Substitutions in a nanobody designed against YdeE

The target was the putative transcriptional regulator YdeE.

Target sequence: MTIQQHSGFYVVGVAARTDNTAERNGKGKIGEIWHRLLRDNLAAKIPNKLGIDLIAVYTDYEKDHSGQYTYLLGLPVSSIHNVPAKFVAKHIPGGRYAVVTSNRGPVTKVVPETWQRIWSMSVAELGGTRSFRADYEVYDQRSADPEKAQIEVYVGLR

Starting nanobody, numbered sequentially along the chain: QVQLVESGGGSVQAGGSLRLSCAASGVDGVILKMGWFRQAPGKQREFVAAISIILQTLYYADSVKGRFTITRDNAKNTMYLQMDSLKPEDTAVYYCNALIMGFSLTSYKYWGQGTQVTVSS

All structures and binding outcomes described here were predicted by computer, and none was measured.

1. The F103Y variant was predicted to bind about as well as the starting design, the initial reference. Phe103, in the binder's CDR3, lay against Gly31 and Glu32 on a target helix. Tyrosine kept those contacts and also reached the target's His35. The site seemed to accept either aromatic ring, with no evident benefit from the hydroxyl, so phenylalanine stayed.

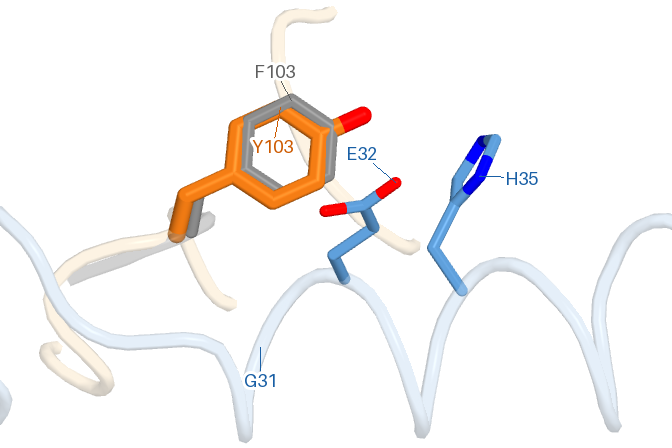
F103Y beside target Gly31, Glu32 and His35, with the old side chain in gray, the new one in orange and target residues in blue. Each close-up shows one of several predicted models, with close polar atoms joined by dashes; only those that persist from model to model count as bonds in the text.

2. The binder with I53L was predicted to outbind the reference. Ile53 in CDR2 had rested on the target's helical Leu38, which leucine only grazed. Nearby, binder Leu55 traded target Ile52 for Ala144, while binder Ile54 and Tyr59 lost packing against Ala144 and Asp145, respectively. These contacts do not readily explain the gain, though moving the side chain's branch point may have let CDR2 settle differently. This variant became the reference.

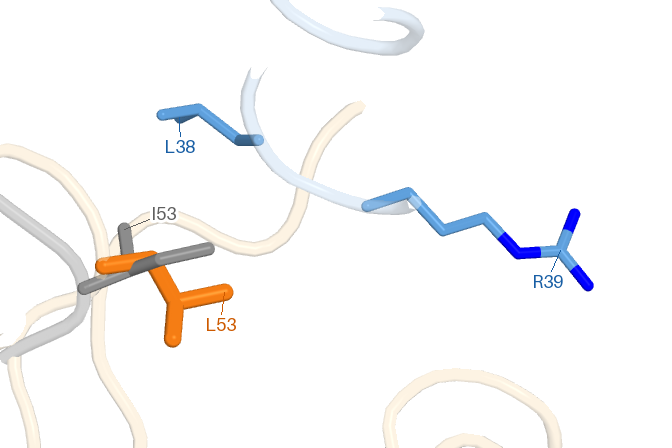
I53L with target Leu38 and Arg39.

3. Against the target, the I54A variant was predicted to perform far worse than the reference. Ile54 in CDR2 had bridged the target's Trp34 and Pro146, whereas alanine touched Leu38 instead. A new hydrogen bond from binder Gln56 to target Asn41 and renewed packing of binder Tyr59 on Asp145 did not compensate. A methyl group was probably too small to fill this hydrophobic space, and Ile54 was retained.

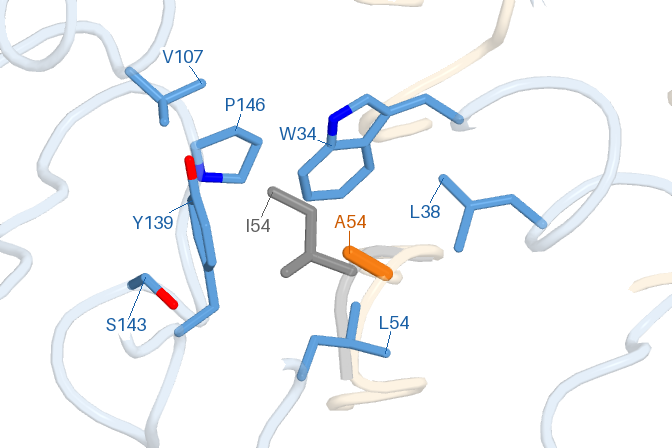
I54A among target residues including Trp34, Leu38 and Pro146.

4. Modelling indicated greatly impaired binding for V30I/M101F. In CDR1, Val30 had sat against target Trp34 and His35; isoleucine lost Trp34 and lay farther along the helix, on His35, Leu38 and Arg39. In CDR3, phenylalanine kept the contacts of Met101 with target Trp34 and Thr108 and added Gly31, while binder Ile54 regained target Ala144. Extra bulk may have crowded the area around Trp34, but neither substitution could be blamed individually. Both were dropped.

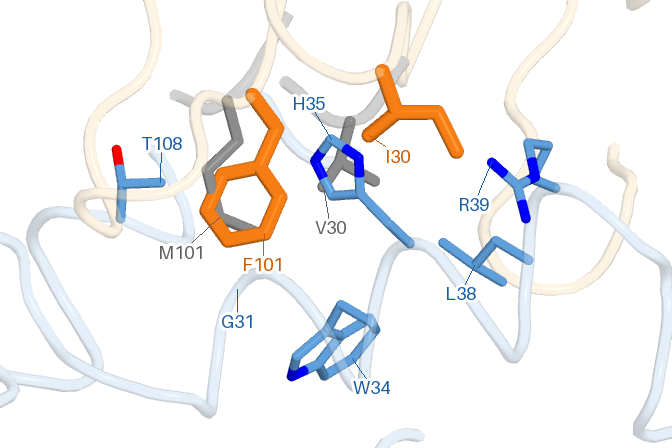
V30I/M101F with target Gly31, Trp34, His35, Leu38, Arg39 and Thr108.

5. The binder with L32G fell far short of the reference in predicted binding. Leu32 in CDR1 had pressed against Pro146 in a target loop, a natural pairing of nonpolar side chains. With glycine, the model could not place the binder reliably, so there were no new contacts to interpret. Removing the side chain plausibly cost both hydrophobic packing and loop rigidity. Leu32 stayed.

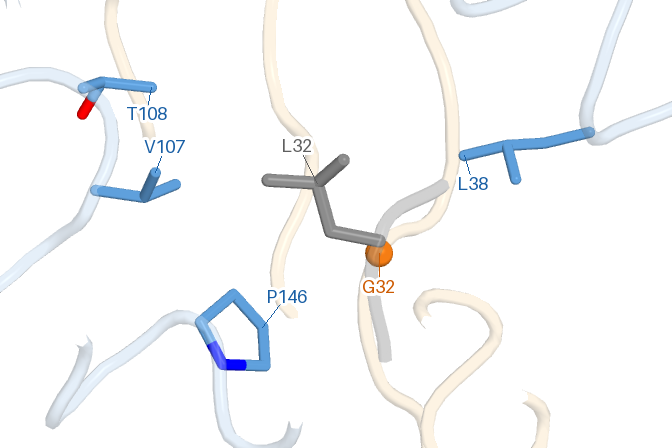
L32G with target Leu38, Val107, Thr108 and Pro146.

6. In the predictions, the S107N variant performed far worse than the reference. Ser107 in CDR3 had both touched and hydrogen-bonded to the target's Thr108. Asparagine did the same, and binder Leu99 and Phe103 even gained contacts with target Glu147 and His35, respectively. The contacts therefore leave the drop unexplained, although the larger amide may have fitted less comfortably than a compact hydroxyl. Serine was kept.

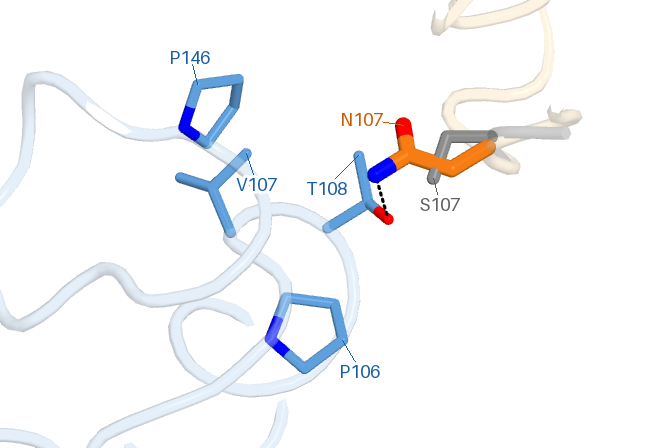
S107N with target Pro106, Val107, Thr108 and Pro146.

7. The model reported improved binding for S52A. Ser52 in CDR2 had formed a hydrogen bond to the backbone of target Ala144. Alanine gave that up and only brushed Ala144 and Pro146, while binder Ile54 moved from Pro146 to Tyr139 on a target strand. A hydroxyl must shed water to enter an interface, so this bond may have been worth little, and the repacking of Ile54 may have helped. S52A joined I53L in the reference.

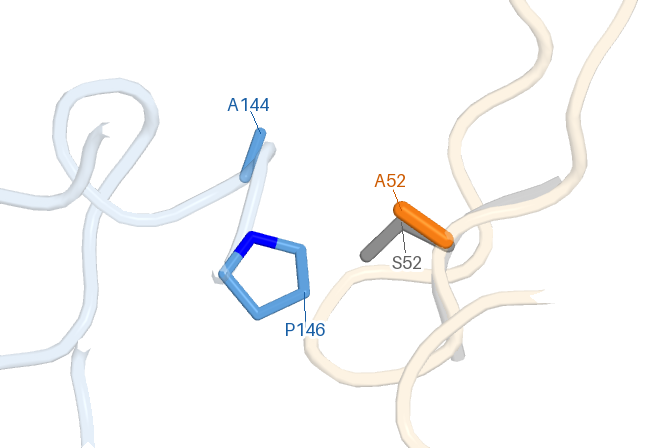
S52A with target Ala144 and Pro146.

8. The binder with Y59K was predicted to underperform the reference. Tyr59 in CDR2 had hydrogen-bonded to the backbone of target Asp145. Lysine might have paired with that acidic residue, but it made no lasting contact with the target, and binder Thr57 lost its hold on Ala144. A flexible, charged chain apparently supported this edge of the interface less well than an aromatic ring. The substitution was discarded.

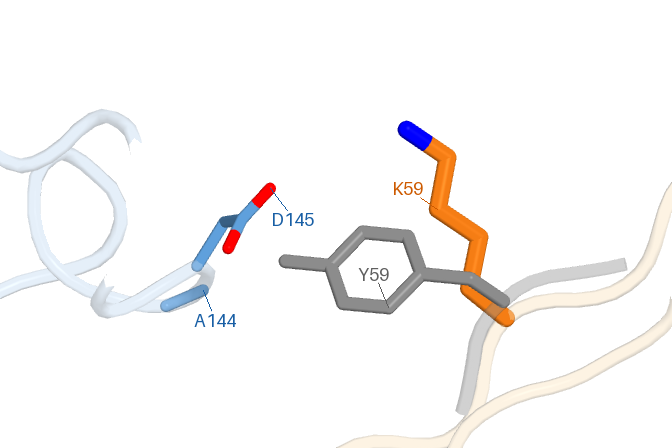
Y59K with target Ala144 and Asp145.

9. The I100V variant performed on par with the reference in the model. Neither isoleucine nor valine at this CDR3 position consistently touched the target. Trimming one carbon from a branched hydrophobic residue outside the contact surface presumably changed little, and Ile100 remained.

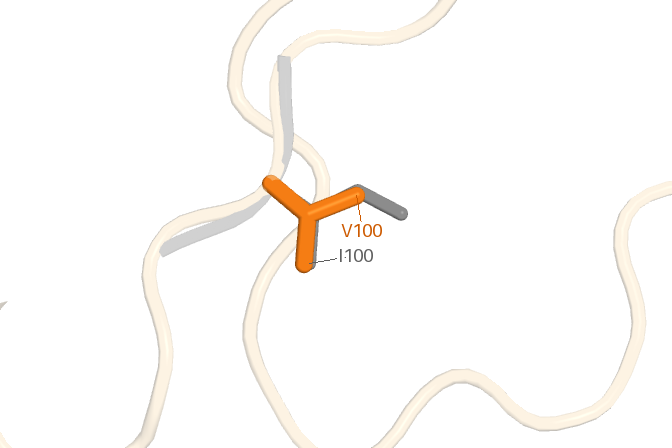
I100V, with no target residue close enough to be drawn.

10. Predicted binding was severely impaired by V30F. Where the binder's Val30 had met target Trp34 and His35, phenylalanine met His35 and Leu38, and the backbone of binder Gly29 gained a hydrogen bond to His35. As with isoleucine in the earlier double substitution, a larger residue lost Trp34. Here the change stood alone, suggesting that the site had no room for a ring in valine's place. Val30 was retained.

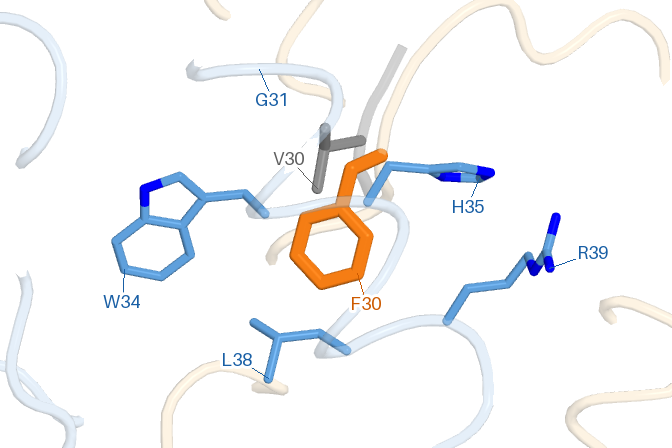
V30F with target Gly31, Trp34, His35, Leu38 and Arg39.

11. The binder with I31V was predicted to match the reference. Ile31 in CDR1 made only glancing contact with target Leu38, and so did valine. Although it sat between Val30 and Leu32, this residue seemed to contribute little direct packing, which would explain why a slightly shorter side chain was tolerated. The reference was unchanged.

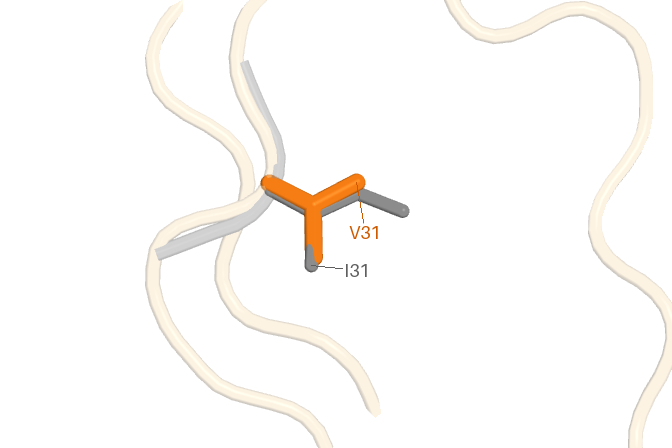
I31V, shown without target residues because none is close enough to be drawn.

12. Against the target, the V30G/T57L variant was computed to perform worse than the reference. Glycine at binder position 30 lost Trp34 and merely skimmed target His35 and Leu38. In CDR2, Thr57 had rested on target Ala144, whereas leucine lay loosely near Ile52, Gln141 and Ala144. Hydrogen bonds appeared from the binder's Asp28 and Met101 backbones to target His35, and from binder Gln56 to Asn41, but the one from Tyr59 to target Asp145 disappeared. Looser packing may have outweighed the new bonds, though the substitutions' effects could not be separated. Neither was kept.

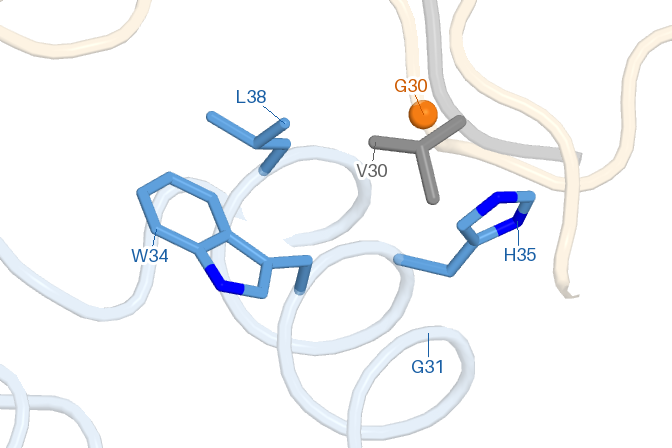
V30G with target Gly31, Trp34, His35 and Leu38.

13. The model gave improved binding for Y59F/Y108E. Without tyrosine's hydroxyl, binder Phe59 lost the hydrogen bond to the Asp145 backbone and instead lay against target Ala144 and Asp145. Position 108 in the binder's CDR3 had no stable target contact as either tyrosine or glutamate. Together with the lysine result, this suggested that the ring mattered more than the hydrogen bond at position 59. Glu108 could still have acted through charge or loop shape, so the gain belonged to the pair, and both entered the reference.

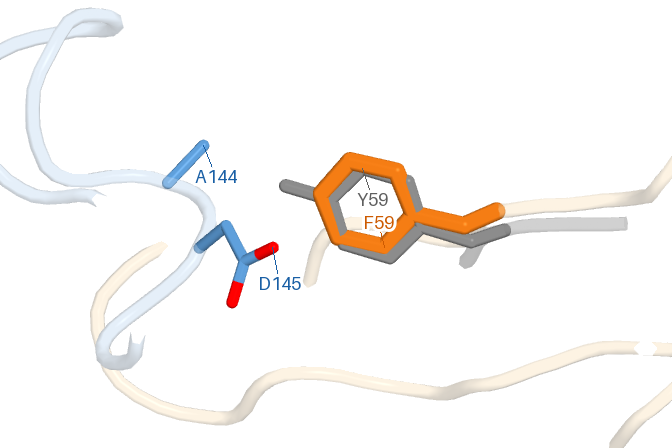
Y59F with target Ala144 and Asp145.

14. The binder with L105P was predicted to underperform the reference. Leu105 in CDR3 had made a hydrophobic contact with the target's Ile30. Proline lost it and only lightly touched target Thr108, and firmer packing of binder Leu53 on target Leu38 did not offset the change. Proline's shorter reach, or its constraint on the backbone, probably suited this loop poorly. Leu105 stayed.

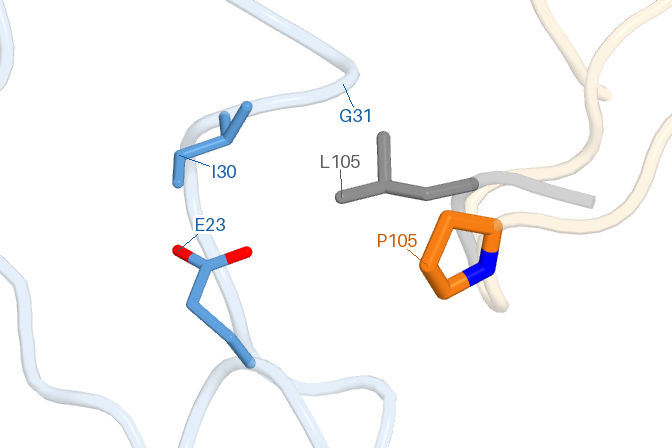
L105P with target Glu23, Ile30 and Gly31.

15. The L32K variant performed far worse than the reference in the calculations. Like leucine, lysine at this CDR1 position touched target Pro146. However, binder Val30 lost target Trp34, and binder Ser107 lost both its packing and its hydrogen bond with Thr108. A long, charged side chain in nonpolar surroundings may have unsettled both CDR1 and CDR3. Considered alongside glycine, it suggested a need for hydrophobic bulk here, and leucine was kept.

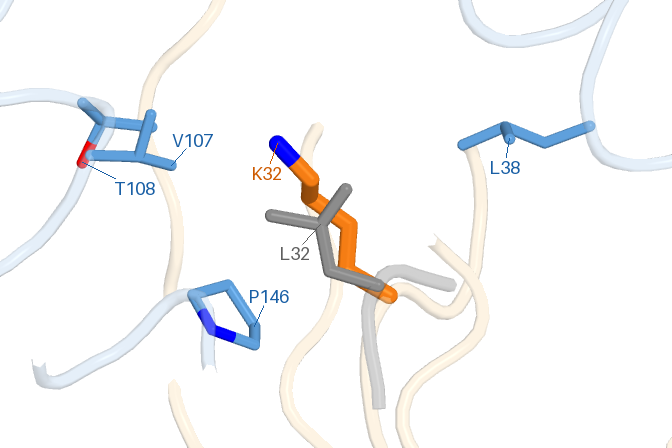
L32K with target Leu38, Val107, Thr108 and Pro146.

16. Modelling showed impaired binding for I54Y. The binder's Ile54 had been nestled against target Trp34 and Tyr139. Tyrosine kept both, extended to the target's Leu38, Leu54 and Ser143, and hydrogen-bonded to the Ser143 backbone. The broader contact does not explain the decline, but a rigid ring with a polar tip may have strained the fit. With alanine also disfavored, a medium-sized aliphatic residue appeared to suit the site, and Ile54 remained.

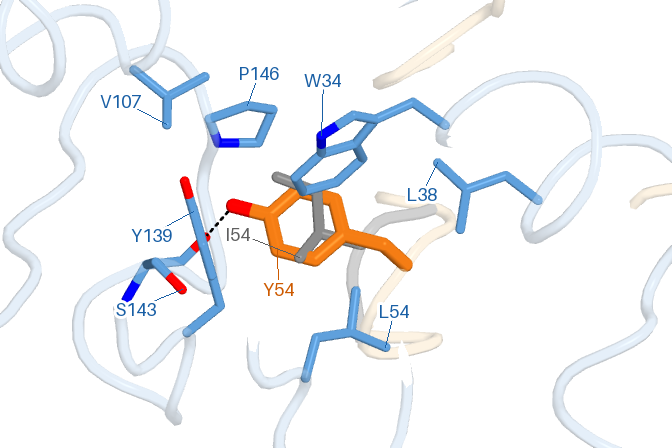
I54Y among target residues including Trp34, Leu38, Leu54, Tyr139 and Ser143.

The best design overall was variant 13, which carried S52A/I53L/Y59F/Y108E. It had a confidently modelled interface and was predicted to bind far better than the starting nanobody.

Final sequence: QVQLVESGGGSVQAGGSLRLSCAASGVDGVILKMGWFRQAPGKQREFVAAIALILQTLFYADSVKGRFTITRDNAKNTMYLQMDSLKPEDTAVYYCNALIMGFSLTSEKYWGQGTQVTVSS

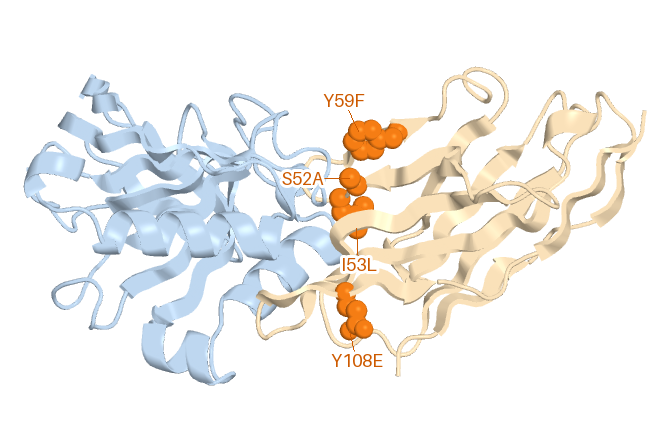
The whole final complex, with the target in pale blue, the binder in pale orange and the side chains that differ from the start as orange spheres.

For this target, the predictions favored closely sized nonpolar side chains around the Trp34 helix and the Pro146 loop. On the helix side, binder Val30, Ile54 and Met101 surrounded Trp34, with a compact branched residue preferred at position 30 and a medium aliphatic one at 54. An aromatic ring at binder position 103 covered target Gly31, Glu32 and His35, and Leu105 supplied hydrophobic reach to target Ile30.

On the loop side, the predictions favored leucine at binder position 32 against Pro146, alanine at 52, and a ring at 59 over Ala144 and Asp145, with phenylalanine tested only alongside Glu108. Leucine was preferred at 53 despite little direct contact, and a small serine at 107 suited target Thr108. Binder Lys33 formed salt bridges with target Asp145 and Glu147, Lys109 paired with Glu147, and Leu55 and Leu99 packed against the same loop, although none of these binder residues was varied. Positions 31 and 100 tolerated valine.

The predictions argued against removing side-chain bulk at binder positions 32 and 54, placing large rings at 30 or 54, introducing lysine at 32 or 59, and using proline at 105 or asparagine at 107. Extra contacts and hydrogen bonds were poor guides on their own, and the favored designs were those that refined the edges of the interface while keeping its hydrophobic center intact.